# Reading a nanobody interface with a DUF2147 protein

The target is a DUF2147 domain-containing protein from the Rhizobium/Agrobacterium group: MKRLVLTTASMTLVAFSVLAQEPVVGTWKTQVGTTAAIDECAQGYCITMKTGNNAGKRIGSFQGSNGNFTGTIVEPESKKTFTGVLTLSGDTVHMRGCTMKVICVSLIWTRL

The starting nanobody is: QVQLVESGGGVVQPGRSLRLSCAASGFTIGTTDTGWYRQAPGKQRELVASISGRSGSIYYADSVKGRFTISRDNSKNTMYLQMNSLKPEDTAVYYCAKIKETSYGYIIYVWGQGTQVTVSS

Co-folded model of the target and the binder:
């Protein structure tokens, strides 16, 4: 097994696709004054609380692109799961999710 | 059985006032987190004001600070939203809600049916 050294097509693969992050990644201020982070994770994008009573806890995960995501939020104390959407609009995320029984969460966070 | 019934909506000219009422049943409003939300056509439902059941602490959205006042009358089990200096951008369906403040925002347990507020000349 010998290889001719072909240094052509490999360039195009590296440059582009993997370097762009979704603008949803970052640090966000919640409506109650706490801080949360959205980072890439195995499920797509994960939400972790950074301050407040739930600091260090993951409270949700979402999949999607171009500012439109679907997924879940889990309330840490009750373990209640809210399935819904996250929408990015400029420097603001809107999260809406409900249980099967119409109990809902509606969150509006701003970029820090 | 938890219920919330809004009233007091209507059509008014800019600069005028309205007072919304939210009669609660099935829970004690004076010990429960509650809030007012609004939804304008084509927009997402947004928090306008809330009051904590434990502390009585009040929160206002920046767009309504100084113009709107949330209050409650525990003897009538009723929450109010006094809306002064109304603007066309305040046009929305207004909802009261039984909520819970968390470290990440608010959980909404029950919505009222909503009351329309229209501010136009």
């Amino acid at each position: 097994m010998k290889r001719l050294v072909l240094t052509t097509a490999s360039m195009t693969l590296v440059a582009f696709s993997v370097l762009a992050q979704e603008p949803v990644v970052g640090t966000w201020k919640t409506q109650v004054g706490t801080t949360a982070a959205i980072d890439e994770c195995a499920q797509g994008y994960c939400i972790t609380m950074k301050t407040g009573n739930n600091a260090g806890k993951r409270i949700g995960s979402f999949q999607g692109s171009n500012g439109n995501f679907t997924g879940t939020i889990v309330e840490p104390e009750s373990k209640k799961t809210f399935t819904g959407v996250l929408t990015l609009s400029g420097d603001t995320v809107h999260m809406r999710g409900c249980t099967m029984k119409v109990i809902c969460v509606s969150l509006i966070w701003t970029r820090l | 059985q938890v219920q919330l019934v809004e009233s007091g909506g209507g059509v008014v000219q800019p600069g005028r006032s309205l007072r919304l009422s939210c009669a609660a049943s099935g829970f004690t409003i004076g010990t429960t987190d509650t809030g007012w939300y609004r939804q304008a056509p084509g927009k997402q439902r947004e928090l306008v004001a809330s009051i904590s059941g434990r502390s009585g602490s009040i929160y206002y959205a920046d767009s309504v600070k100084g113009r709107f006042t949330i209050s409650r009358d525990n003897s009538k089990n009723t929450m109010y939203l006094q809306m002064n200096s109304l603007k066309p951008e305040d046009t929305a369906v207004y909802y009261c809600a039984k909520i819970k403040e968390t470290s990440y925002g608010y959980i909404i347990y029950v919505w009222g049916q909503g009351t329309q507020v229209t501010v136009s000349s």

Numbering runs sequentially along each chain, with no antibody scheme. All structures and binding effects here are computed, not measured.

The nanobody initially relies on CDR3. Its Tyr104 lies against target Met49, Ile59 and Leu107, while its Ile108 and Tyr109 meet the target strand spanning Ile103 to Ser106. Each variant is made from the baseline, meaning the best design so far.

## CDR3 and the surface around target Val32 and Leu107

Binder Tyr106 rests against target Val32. Tyr106Leu is predicted to impair binding. The variant has no reliable pose, so a preference for an aromatic ring here is only an inference.

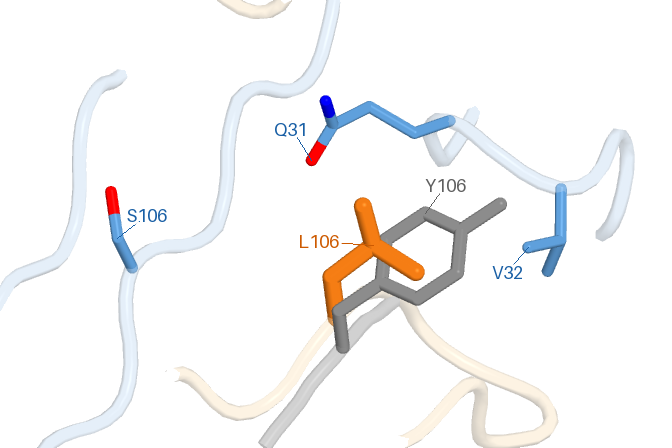
Tyr106Leu, with the old side chain gray, the new one orange, and target Gln31, Val32 and Ser106 blue. Dashes in these pictures mark polar contacts in a single prediction; the discussion ignores those that don't recur across predictions.

Gly105Ala adds a methyl group to a residue that only grazes target Gln31, Val32 and Leu107. Predicted verdict: loss. Its placement is uncertain, but the loop may need glycine's small size or backbone freedom.

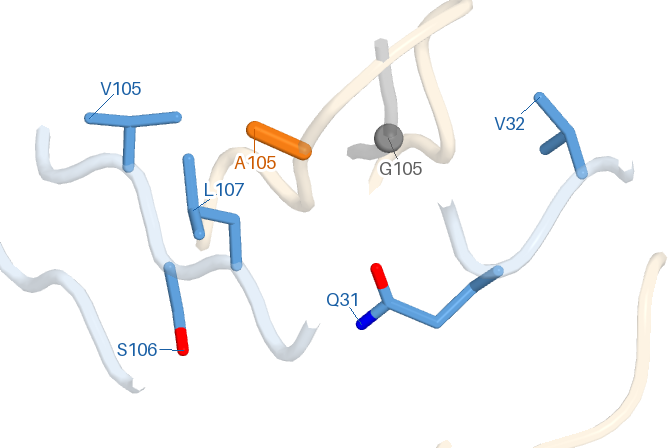
Gly105Ala beside target Gln31, Val32 and Leu107.

Thr102Met and Tyr109Phe come together. The threonine brushes target Val32 and Glu75, and the tyrosine leans on target Ile103. Against the baseline, modelled binding is worse. No dependable pose emerges, and neither mutation can be blamed individually.

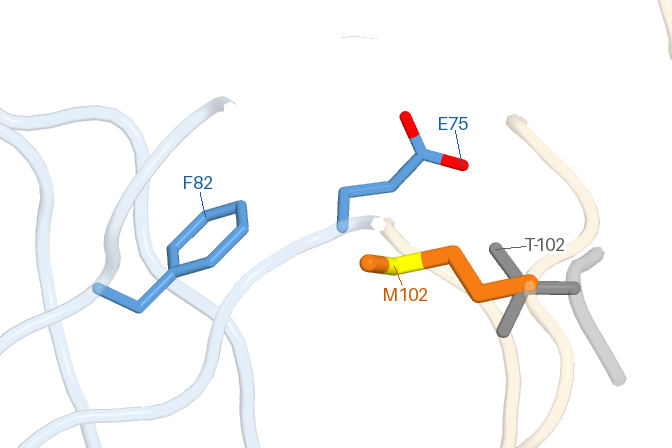
Thr102Met near target Glu75 and Phe82.

Tyr104Asn removes the ring lying against target Met49, Ile59 and Leu107, at a position that also makes a backbone hydrogen bond to target Trp109. This is expected to weaken binding. The pose is unresolved, but a short polar side chain plausibly gives up hydrophobic contact with nothing to compensate.

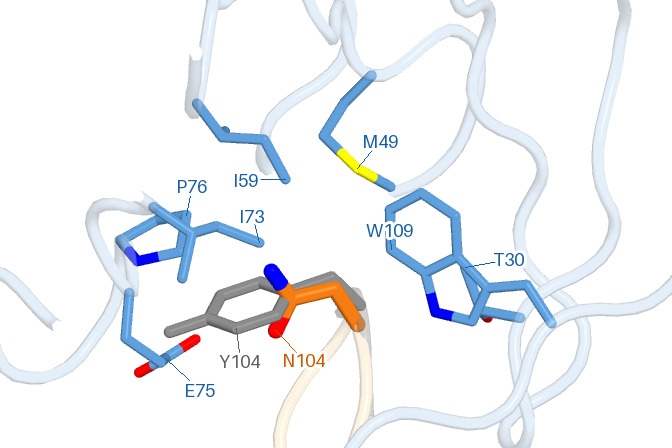
Tyr104Asn among target Met49, Ile59, Ile73 and Trp109.

Tyr104Arg replaces the same ring with a long, positive side chain. The prediction is a loss. The binder cannot be placed confidently, though charge presumably suits that greasy patch poorly.

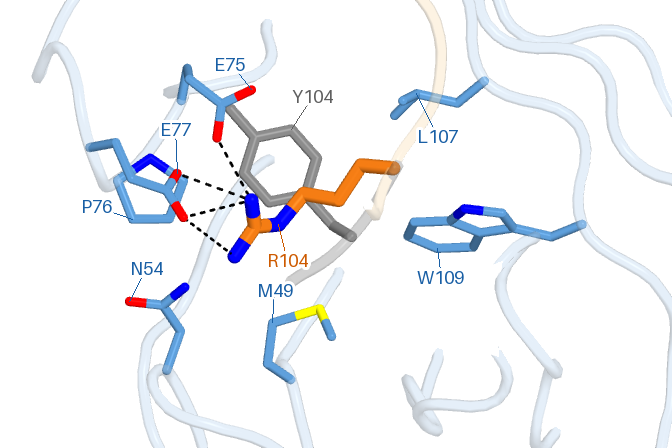
Tyr104Arg with target Met49, Glu75, Leu107 and Trp109.

## Contacts at target Glu75, Asn54 and Ile103

Ile107Thr alters a side chain that sits against target Glu75 and Phe82. Compared with the baseline, its predicted binding is better, so it is carried forward. Threonine keeps the Phe82 contact and hydrogen-bonds to Glu75, while binder Tyr104 gains contact with target Ile73. A branched side chain bearing both a methyl and a hydroxyl seems suited to this partly charged spot.

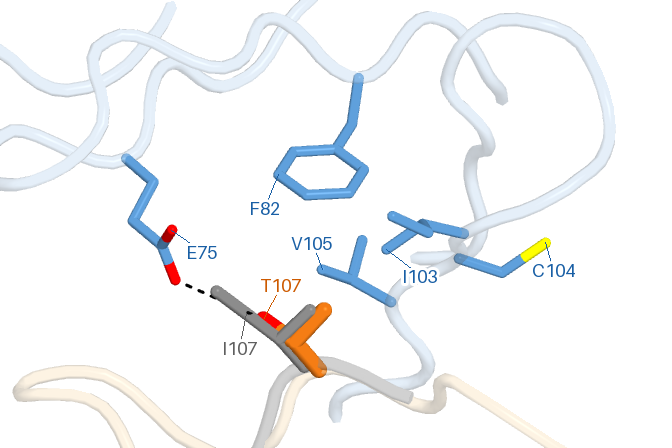
Ile107Thr next to target Glu75 and Phe82.

Ser103Gln is paired with Ile108Val. The serine hydrogen-bonds to target Asn54 and makes a backbone hydrogen bond to Thr34, while the isoleucine pairs backbones with target Cys104 and touches Val105 and Ser106. The combination is predicted to impair binding. With no trustworthy pose, the longer glutamine and shorter valine both remain suspects.

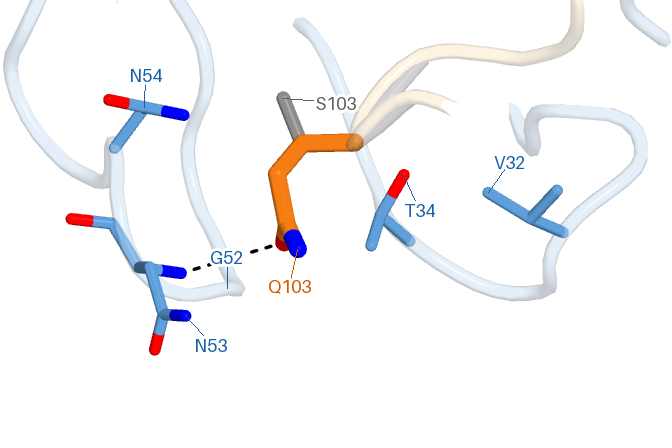
Ser103Gln near target Val32, Thr34 and Asn54.

Ser103Arg changes only that serine, the partner of target Thr34 and Asn54. Computed verdict: a large loss. The geometry is uncertain, but arginine may be too bulky where serine makes a close hydrogen bond.

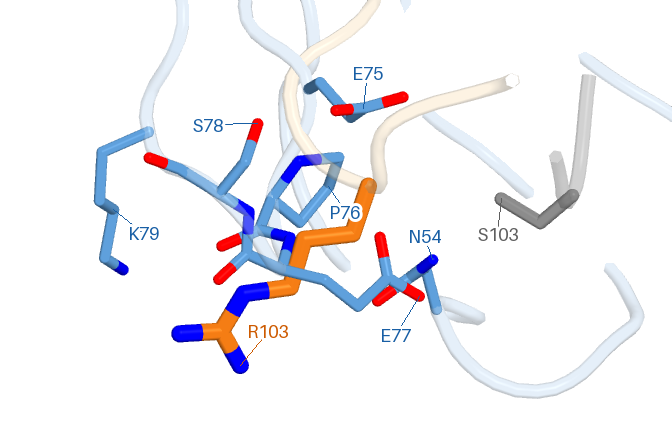
Ser103Arg laid onto the earlier design's pose, with target Asn54, Glu75 and Glu77.

Tyr109Ala removes the ring resting on target Ile103. Its modelled binding is far worse than the baseline's. No convincing pose remains, and alanine is probably too small to cover this hydrophobic part of the strand.

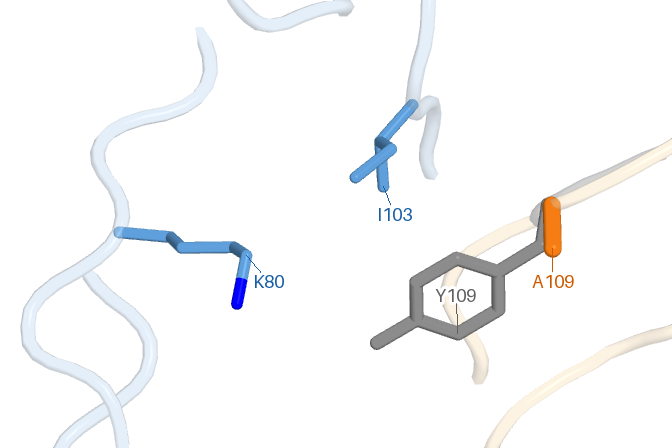
Tyr109Ala overlaid on the earlier design's pose, beside target Lys80 and Ile103.

## The middle of CDR3 and the CDR2 contact

Tyr104Trp and Gly105Phe enlarge two neighbors. In this baseline the tyrosine touches target Met49, Ile59, Ile73, Glu75 and Leu107, while the glycine skims Val32 and Leu107. The pair is expected to impair binding severely. Crowding is plausible, but there is no reliable pose to confirm it or single out either ring.

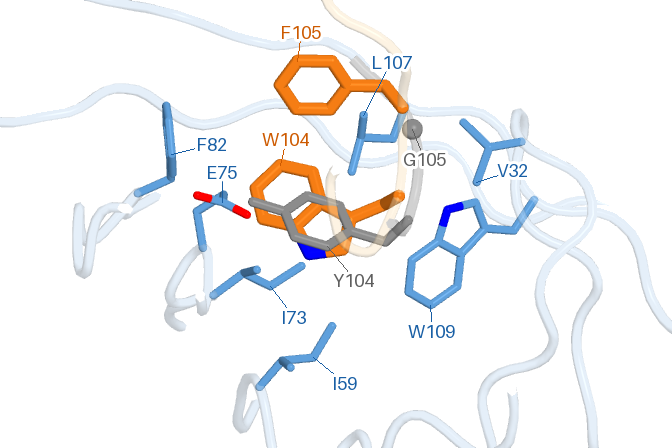
Tyr104Trp and Gly105Phe among target Val32, Ile59, Ile73 and Leu107.

In CDR2, Tyr59Trp enlarges a binder ring that lies against target Gln31. Predicted verdict: about neutral, so the baseline keeps tyrosine. Tryptophan retains the contact and adds a hydrogen bond to the Gln31 backbone, while binder Ser103 and Tyr104 gain packing against target Asn54 and Trp109, respectively. The contacts do not explain why no benefit follows.

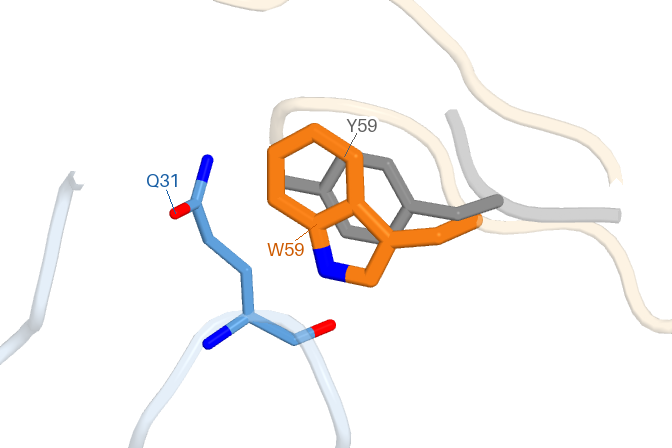
Tyr59Trp against target Gln31.

Tyr104Asp and Tyr106Trp replace both the ring on the target's Met49, Ile59 and Leu107 patch and the ring on target Val32. Against the baseline, predicted binding is far better, and both mutations are carried forward.

The pose shifts. Binder Trp106 spreads over target Ile73, Val74, Glu75, Pro76, Val105 and Leu107, while binder Asp104 hydrogen-bonds to target Asn54, though it sits near the like charge of Glu75. Binder Thr107, Tyr109 and Trp111 gain backbone-to-backbone hydrogen bonds with target Ser106, Cys104 and Val102, respectively, much like neighboring strands in a sheet. In exchange, binder Glu101 leaves target Val32, and binder Ser103 loses its bonds to target Thr34 and Asn54.

The broad indole may take over as hydrophobic anchor, freeing position 104 to be polar. Neither mutation is tested alone, however, so the credit belongs to the pair.

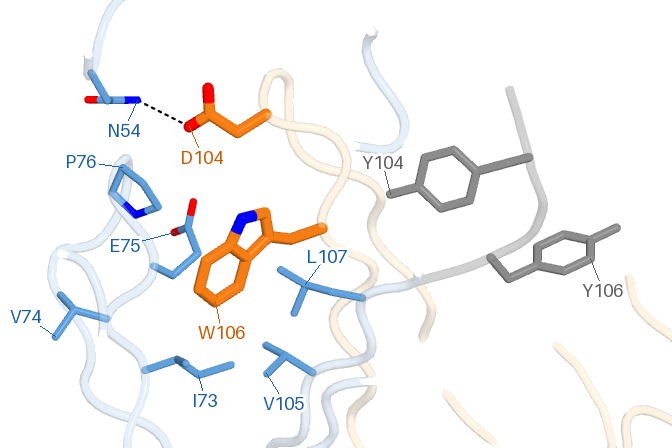
Tyr104Asp and Tyr106Trp, with the old binder laid onto the new pose, among target Asn54, Ile73, Pro76, Val105 and Leu107.

Asp104Asn and Trp106Phe neutralize the partner of target Asn54 and shrink the ring covering target Ile73 to Pro76, Val105 and Leu107. Together they are predicted to weaken binding. Asparagine hydrogen-bonds to target Asn54 and Glu75 and touches Pro76, and phenylalanine reaches the same residues as tryptophan, so the contacts offer no clear explanation. The smaller ring may bury less surface, but its effect is not isolated.

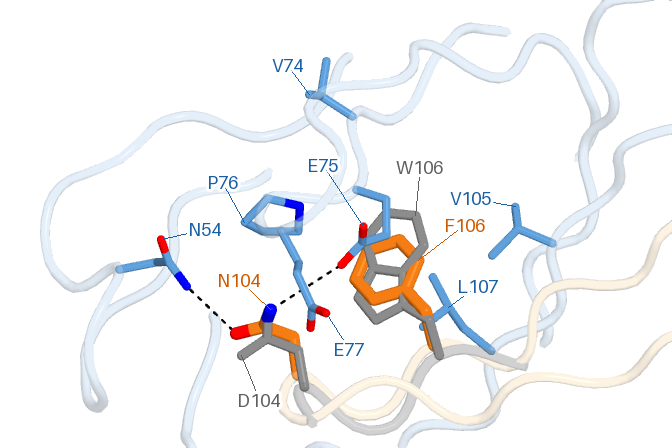
Asp104Asn and Trp106Phe with target Asn54, Glu75, Pro76 and Val105.

## The acidic edge at target Glu75 and Glu77

Thr102Asp puts a negative charge on a residue in only light contact with target Glu75 and Glu77. The computed verdict is a gain, and this becomes the baseline. Aspartate sits close to both glutamates, which would ordinarily be unfavorable. However, binder Lys100 gains a salt bridge to target Glu77, binder Trp111 settles against target Val102, and binder Asp104 is no longer close to Glu75. The benefit may therefore come indirectly, through an adjustment of the loop.

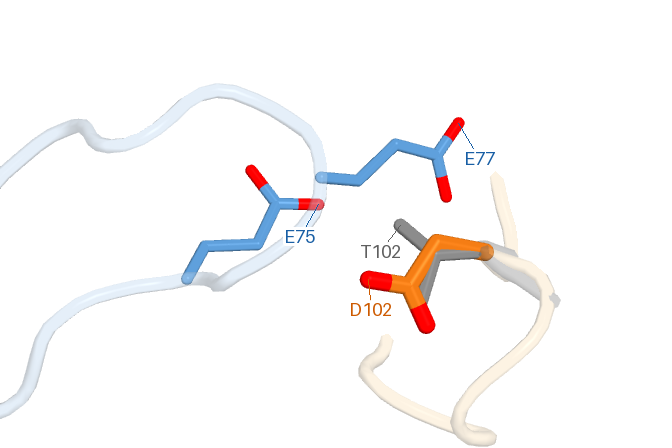
Thr102Asp near target Glu75 and Glu77.

Lys100Tyr replaces the lysine in that salt bridge to target Glu77. Relative to the baseline, modelled binding is far worse. Tyrosine finds no lasting contact with the target. The positive charge probably matters both for the bridge and for offsetting the acidic groups clustered nearby.

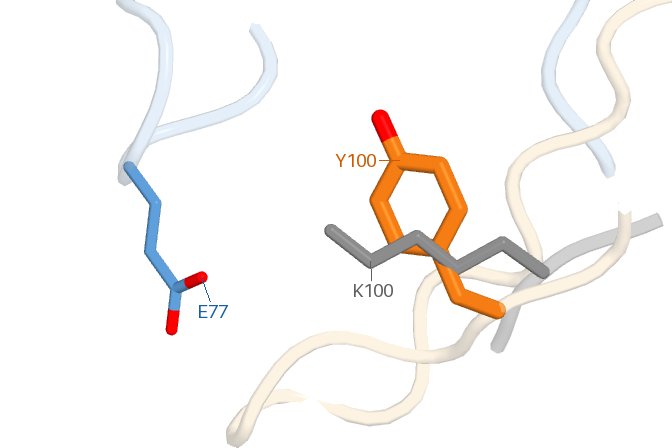
Lys100Tyr beside target Glu77.

Ser103Asp comes with Gly105Ile. The serine now hydrogen-bonds to target Glu77, and the glycine lightly brushes target Gln31 and Val32. The pair is expected to impair binding greatly. No pose is dependable, so repulsion from Glu77 and crowding at the glycine position are both just possibilities.

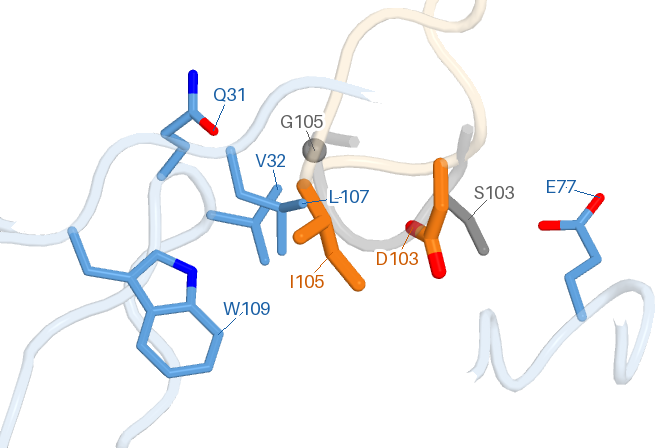
Ser103Asp and Gly105Ile laid onto the earlier design's pose, with target Gln31, Val32 and Glu77.

## The interface as a whole

The best design carries Thr102Asp, Tyr104Asp, Tyr106Trp and Ile107Thr: QVQLVESGGGVVQPGRSLRLSCAASGFTIGTTDTGWYRQAPGKQRELVASISGRSGSIYYADSVKGRFTISRDNSKNTMYLQMNSLKPEDTAVYYCAKIKEDSDGWTIYVWGQGTQVTVSS

Its predicted binding is far better than the starting nanobody's, with moderate confidence in the modelled interface.

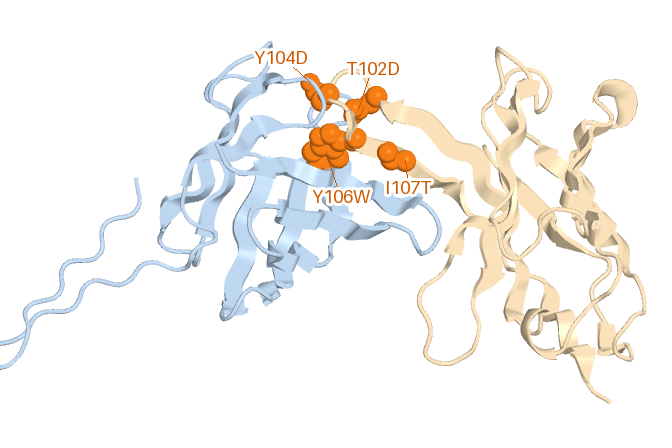
The final complex, with the target pale blue, the binder pale orange, and side chains that differ from the start as orange spheres.

The predictions favor a binder whose residues 107, 109 and 111 pair backbones with the target's Val102 to Ser106 stretch. They also favor a large aromatic at binder position 106, covering target Ile73 to Pro76, Val105 and Leu107, together with aspartate at 104 facing target Asn54. Threonine is preferred to isoleucine at binder position 107, although that comparison precedes the pose shift. At the acidic edge, the favored arrangement has binder Lys100 and Ser103 engaging target Glu77, with Asp102 apparently helping indirectly.

On the binder, the predictions argue against losing the charge at 100, putting arginine at 103, or stripping the ring from 106 or 109. Glycine is the safest choice at 105, since every variant replacing it fares worse, though only alanine is tested alone. Position 104 depends on context: its single substitutions lose predicted binding, yet aspartate there is favored when it arrives with Trp106.